# A nanobody against an archaeal PRC-barrel protein

We begin with a nanobody of 126 residues, docked through all three CDR loops on its target, a PRC-barrel domain-containing protein from a Euryarchaeota archaeon. Every structure and every effect on binding here comes from computer prediction, not from laboratory testing.

The target: MRELQRRWRNTIRIDEKLYAPDELRDRAVLDNDGADIGNVIGLVKLKRTYKGLVIRPHFRMKTKYNLPETIIVPVGQLSRTTARLDEIILKCSAKRLTTLPSYLKLNSNDVSFDDE

The starting binder: QVQLVESGGGLVQAGGSLRLSCAASGNISDLKTMGWYRQTPGSQRELVATIAALGGTYAGNTNYVDSVKGRFTISGDNAKNTVYLQMSSLKPEDTAVYYCNLLNWDWDKADPDDYWGQGTQVTVSS

Computed backbone of the complex, before any changes:
């Protein structure tokens, strides 16, 4: 029990829930109006703390908003999850995502990516 | 708390080249987006190019408006918190005021801090 609780300390908080990295992979991400942006393909870890998600936008969203192939979304943008489908709801609209940095596989001592 | 200093604008003949620079100073986050926008009188600012950084790396995180692809290149020097716009094969329609922009993200906040330079005029004569 304490070992499992220590494992959950390396988790991502969304609203009142804590998630292990594997629980977030492939989840749908929606903007604050319910628009289906894309899916989680990885996580951003900075100095042993998870700080964000790596999202692959759907093709239609890339075309509509000129989004890059991947987007880094800070954990501060995460609002809640839906009860039925466990989708991740953002605090911002899809349009705001055009200002977020793209993800490429980066090799850095201070930043790690947990992707496939 | 952040200052942006732009340089490199001016008058140039069509087909020529210019290099714009934008140096950022102050409380700069490791998660940032810098870029160039341009504006002509009576129009909204238009995206030209952006480059994003994470952990001091600028590589591979660029975006361009279609009208400048193949002619303009954005690059960054993270040690100097500076981005550059190399403009080549300039056309009269590239004439505008070019503004540097910085979005200074905080991992734990929803809204980044948004900073703009004062602008530098680029004029391309035929």

Numbering runs sequentially along each chain. In CDR3, binder Trp107 lies against target Val44, Leu46, Lys51, Ile72 and Pro74, and its backbone hydrogen-bonds to that of Val75 and Gly76. Next door, binder Asp108 forms a salt bridge with target Lys51. Binder Leu31 and Ala52 rest on Pro101, in a target loop. We compare each variant with the parent, the best design so far.

## p.Asp30His + p.Gly56Asn

Binder Asp30 grazes target Leu46, and Gly56 has no lasting contact. This variant's affinity probably rises above the parent's. His30 packs against target Phe113 and Asp115, hydrogen-bonding to the latter, while Asn56 finds no steady partner. A ring plausibly suits this aromatic, acidic stretch better than a carboxylate, though the pair cannot apportion credit. We carry both forward.

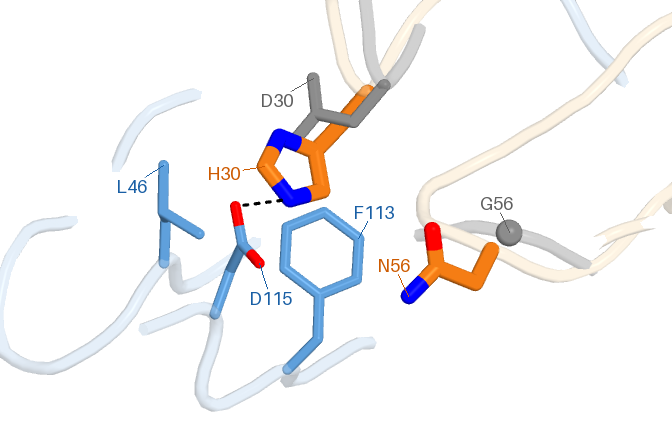
Here is p.Asp30His + p.Gly56Asn with target Leu46, Phe113 and Asp115; close-ups show old side chains in gray, new ones in orange and target residues in blue. Dashes in these pictures mark polar contacts in a single prediction; the text follows the consensus of the predictions, so the two can differ.

## p.Ala52Tyr + p.Asp108Ile

Binder Ala52 sits on target Pro101, and Asp108 pairs with target Lys51. With these substitutions, predicted binding comes out far weaker than the parent's. No reliable pose emerges. Tyrosine may crowd the loop, and isoleucine cannot pair with lysine; either could be responsible.

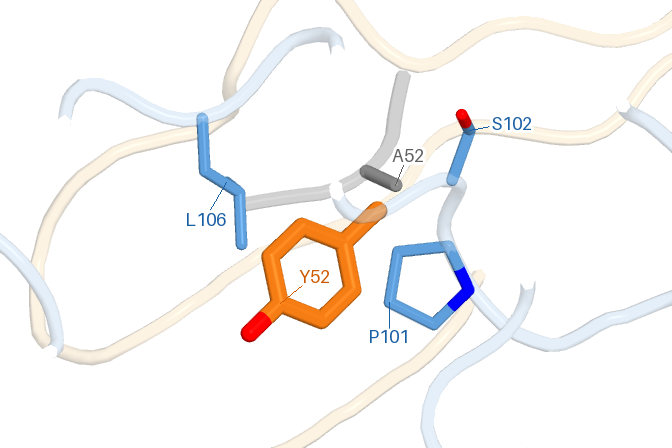
Here is p.Ala52Tyr with target Pro101, Ser102 and Leu106.

## p.Leu31Asp + p.Asp108Glu

Binder Leu31 now lies against target Pro74 and Pro101, while Asp108 holds its salt bridge. The variant is predicted to associate less readily than the parent. The pose shifts: Asp31 only skims target Leu46, and Glu108, despite keeping the charge, loses the bridge. Nonpolar proline rings probably favor leucine, and glutamate's extra length may also matter.

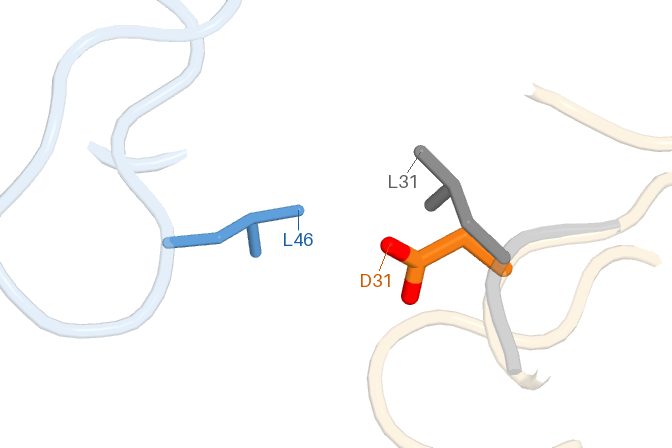
Here is p.Leu31Asp with target Leu46, the old binder overlaid on the new pose.

## p.Asp108Asn + p.Pro112Ile

Binder Asp108 bridges to target Lys51, and Pro112 leans on target Arg96. This variant should bind far less tightly than the parent. Its placement is too uncertain to read. Removing both a charge and proline's backbone restraint may unsettle CDR3.

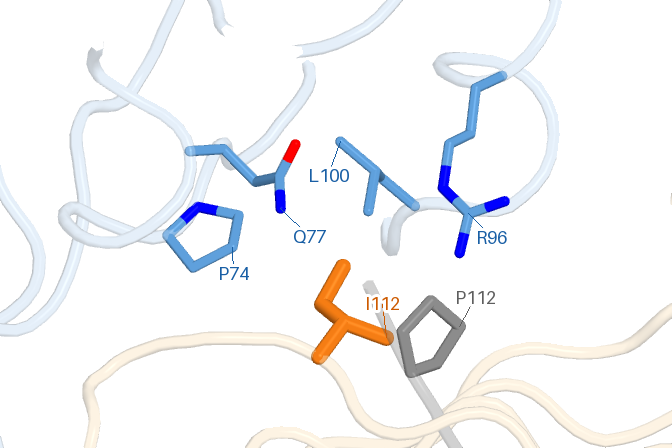
Here is p.Pro112Ile with target Pro74, Gln77, Arg96 and Leu100.

## p.Pro112Lys

Now binder Pro112, against target Arg96, changes alone. The variant's affinity probably sinks below the parent's. Lys112 brings a positive charge close to the arginine, and binder Trp107 and Ala110 each lose a contact. Repulsion is a likely cause, perhaps alongside the loss of proline's rigidity.

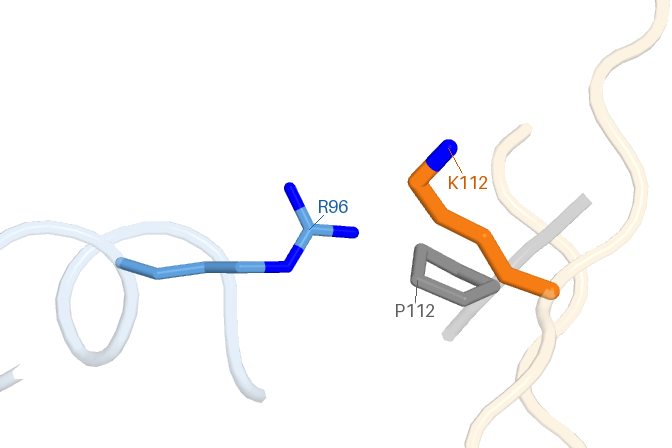
Here is p.Pro112Lys with target Arg96.

## p.Ala59Tyr

Binder Ala59, in CDR2, brushes target Ser102, Tyr103 and Leu104. With p.Ala59Tyr, computed binding comes out about equal to the parent's. The tyrosine touches the same residues just as lightly, so its ring apparently adds little. We keep the parent.

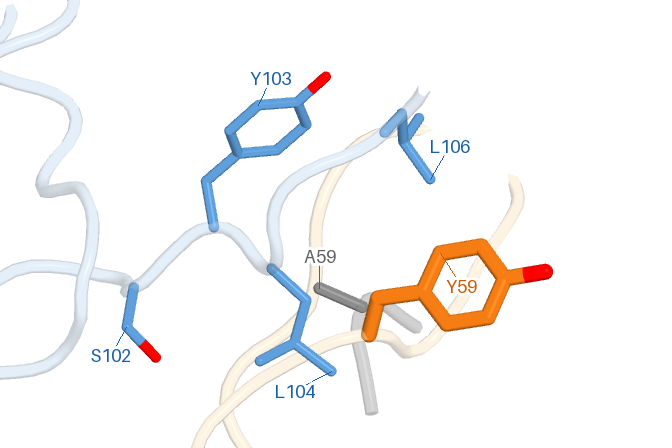
Here is p.Ala59Tyr with target Ser102, Tyr103, Leu104 and Leu106.

## p.Ala52Val

Binder Ala52, on target Pro101, gains two methyl groups. We expect this variant to associate less readily than the parent. Val52 meets target Leu104 instead, and binder Leu31, Leu54 and Trp107 lose contacts with target Pro74, Ile72 and Phe113, respectively. Even modest bulk seems to disturb the surrounding fit, which would agree with the tyrosine variant here.

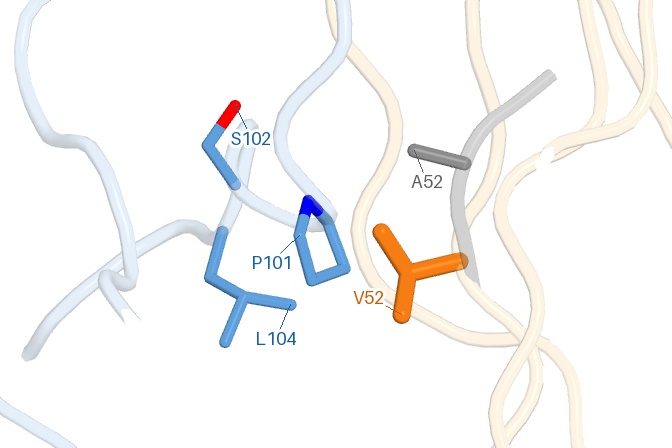
Here is p.Ala52Val with target Pro101, Ser102 and Leu104.

## p.Trp105Gln

Binder Trp105, in CDR3, covers target Thr99 and Leu100. The p.Trp105Gln variant should bind more tightly than the parent. Gln105 settles against target Pro74 and Pro101, and binder Pro112 reaches target Leu100. Some contacts go, including binder His30's hydrogen bond and Ala52's packing. A slimmer, flexible side chain may let CDR3 seat itself better. This becomes the parent.

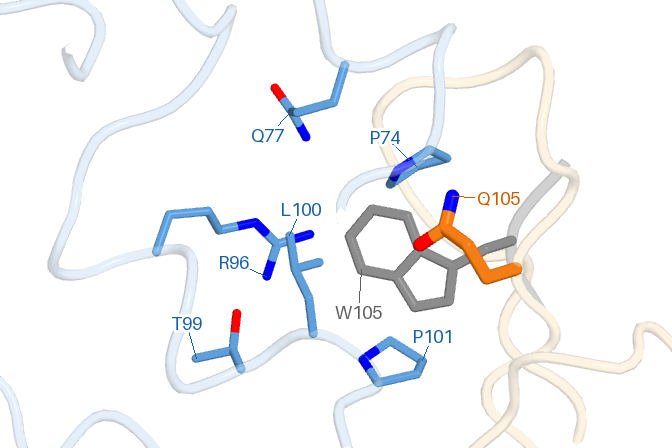
Here is p.Trp105Gln with target Pro74, Gln77, Arg96, Thr99, Leu100 and Pro101.

## p.Leu103Gln + p.Asp108Gln

Binder Leu103 now rests on target Pro101, and Asp108 still pairs with target Lys51. The variant's affinity probably stays level with the parent's. Gln103 hydrogen-bonds to the backbone of target Thr99, while Gln108 makes only glancing contacts. The new bond may offset the lost salt bridge, which evidently is not indispensable. The parent stays.

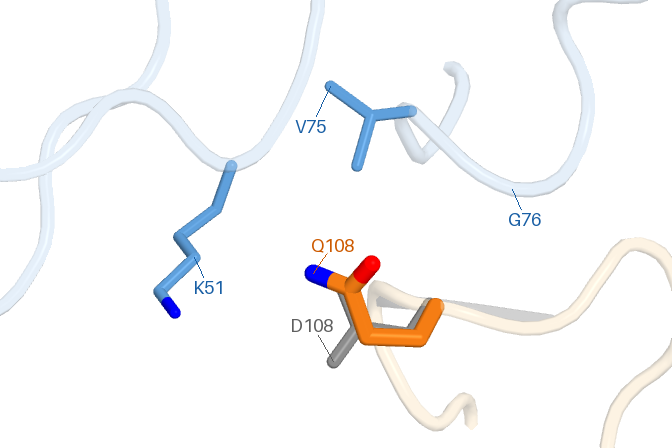
Here is p.Asp108Gln with target Lys51, Val75 and Gly76.

## p.Ala59Tyr with Gln105 present

In the current parent, binder Ala59 has no steady target contact. With p.Ala59Tyr, predicted binding comes out stronger than the parent's. Tyr59 has no steady contact either, so the contacts leave the gain unexplained. Notice that the same substitution can fare differently in a different parent. We carry it forward.

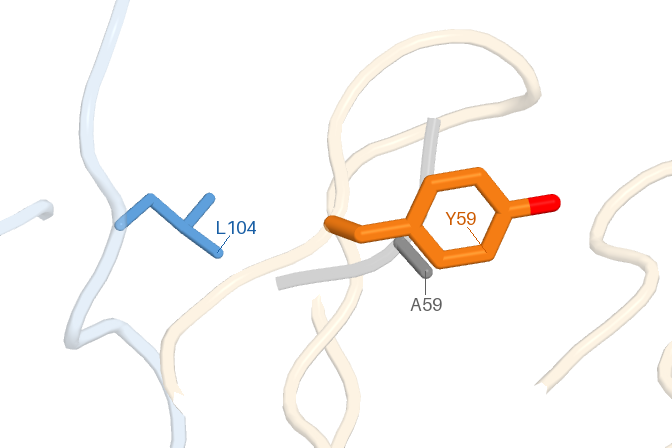
Here is p.Ala59Tyr with target Leu104.

## p.Trp107Asp

Binder Trp107 spans target Val44, Lys51, Gly52, Ile72 and Pro74, with backbone bonds to Val75 and Gly76. The variant is predicted to associate far less readily than the parent. It has no dependable pose. A small carboxylate presumably cannot replace a broad ring on this largely nonpolar strand surface, even with a lysine nearby.

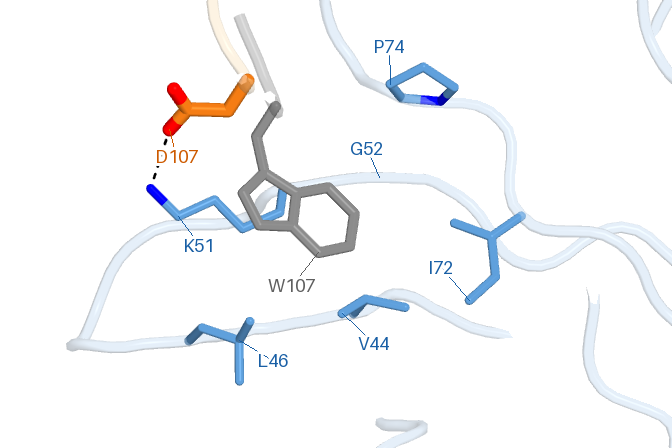
Here is p.Trp107Asp with target Val44, Leu46, Lys51, Gly52, Ile72 and Pro74.

## p.Tyr59Asp + p.Leu103Gly

Binder Tyr59 lacks a steady partner, while Leu103 lies on target Pro101. This variant should bind far less tightly than the parent. Its position cannot be trusted. Glycine removes the side chain that leucine or glutamine offers the target loop and may loosen CDR3, but Asp59 could share the blame.

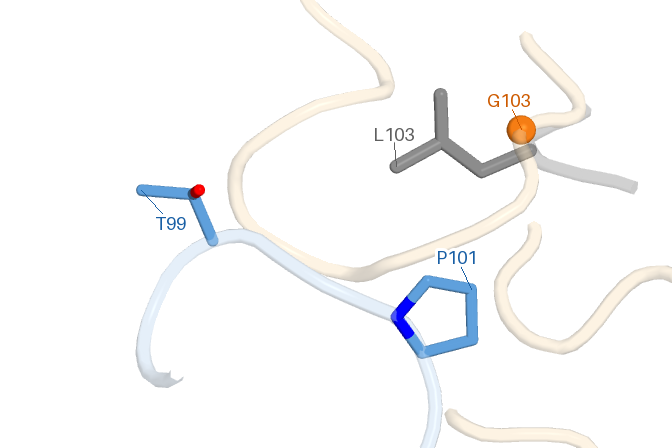
Here is p.Leu103Gly with target Thr99 and Pro101, the variant overlaid on the earlier design's pose.

## p.Thr33Ala

Binder Thr33, in CDR1, also presses on target Pro101. The variant's affinity probably sinks far below the parent's. No convincing complex forms. Alanine lacks threonine's hydroxyl and methyl groups, so we may be losing a close fit to the proline, or support for the binder's own loops.

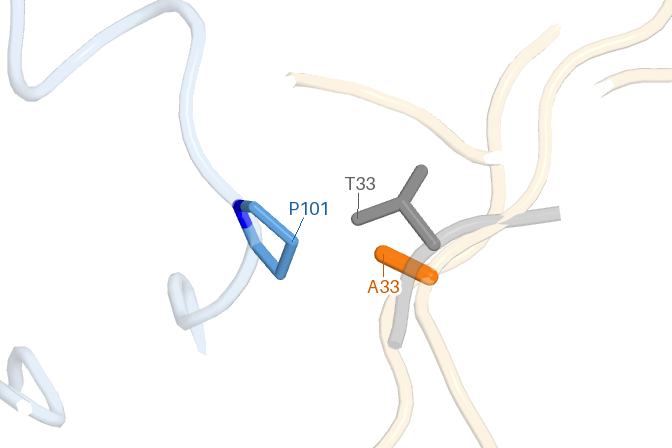
Here is p.Thr33Ala with target Pro101, the variant overlaid on the earlier design's pose.

## p.Asp108Ser

This time binder Asp108, the partner of target Lys51, changes alone. With p.Asp108Ser, modelled binding comes out weaker than the parent's. Ser108 merely grazes target Gly76. That suggests the salt bridge does contribute, and that nothing here makes up for its loss.

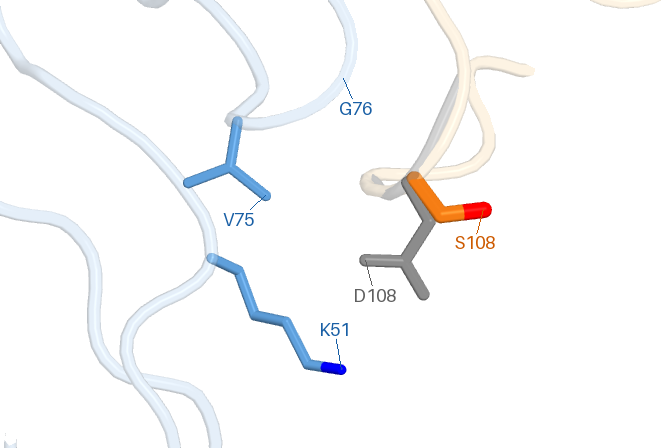
Here is p.Asp108Ser with target Lys51, Val75 and Gly76.

## p.His30Asp

Binder His30, against target Phe113, returns to its original identity. We expect the variant to associate less readily than the parent. Asp30 packs on target Leu46 instead, while binder Leu31 and Leu54 both lose target Ile72, and Leu54 also loses Phe113. This isolates histidine's benefit, which probably comes from ring packing and from avoiding a negative charge near the target's acidic tail.

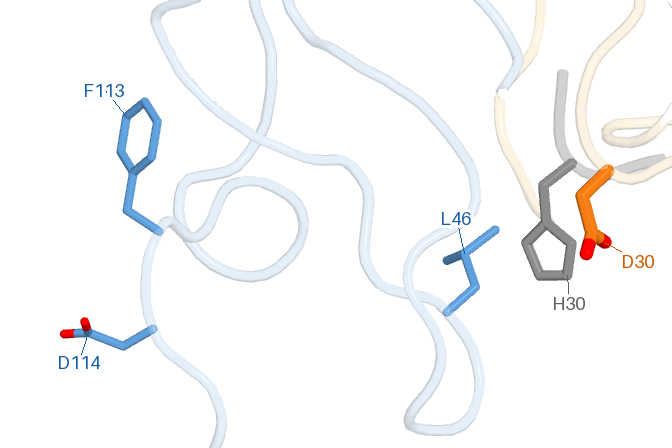
Here is p.His30Asp with target Leu46, Phe113 and Asp114.

## p.Lys32Leu

Binder Lys32 makes only slight contact with target Pro101. The p.Lys32Leu variant should bind far less tightly than the parent. There is no trustworthy pose, and so light a contact does not explain why. Lysine may help shape CDR1.

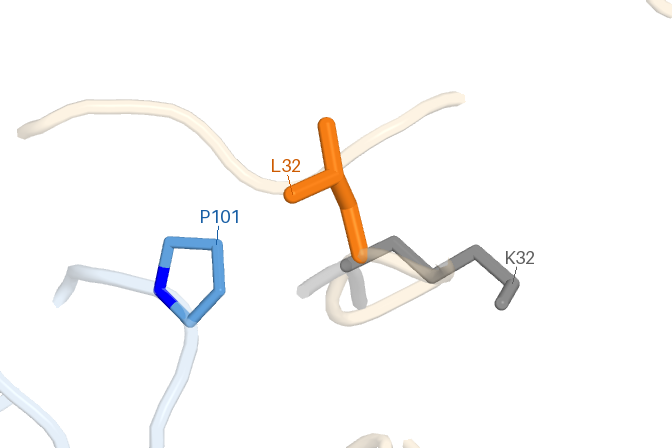
Here is p.Lys32Leu with target Pro101, the variant overlaid on the earlier design's pose.

## What this target wants

Our best design is p.Asp30His + p.Gly56Asn + p.Ala59Tyr + p.Trp105Gln. It is predicted to bind far better than the starting design, with a confidently modelled interface.

Its sequence: QVQLVESGGGLVQAGGSLRLSCAASGNISHLKTMGWYRQTPGSQRELVATIAALGNTYYGNTNYVDSVKGRFTISGDNAKNTVYLQMSSLKPEDTAVYYCNLLNQDWDKADPDDYWGQGTQVTVSS

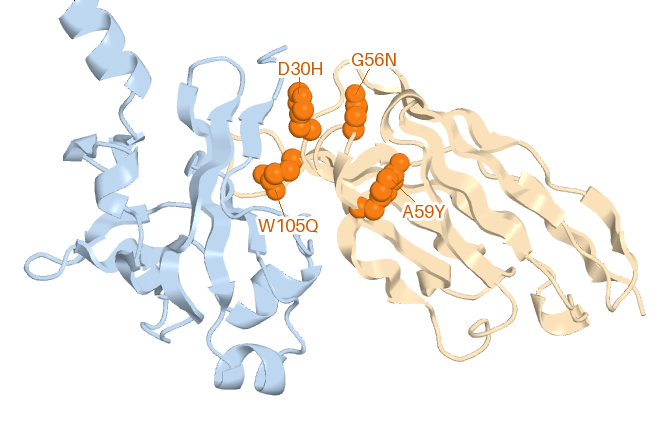
Here is the whole final complex, with the target in pale blue, the binder in pale orange and side chains that differ from the start as orange spheres.

The predictions favor a broad aromatic side chain at binder position 107, covering the target strands around Val44, Ile72 and Pro74. They also favor a close fit around target Pro101, supplied by binder Leu31, Thr33, Leu103 and Pro112, although glutamine at 103 is tolerated alongside Gln108. Binder His30 and Leu54 cover target Phe113. At the charged sites, binder Asp108 pairs with target Lys51 and Asp111 with target Arg96, though the latter pair is untested by substitution.

Size needs care: the predictions prefer glutamine to tryptophan at binder position 105, and alanine to valine at 52. Binder Lys32 and Tyr59 are worth keeping for reasons the contacts do not reveal. The changes to avoid in the binder are aspartate at 30 or 107, and possibly at 31, trimming Thr33, dropping the salt bridge at 108 without compensation, and placing a positive charge at 112 beside target Arg96.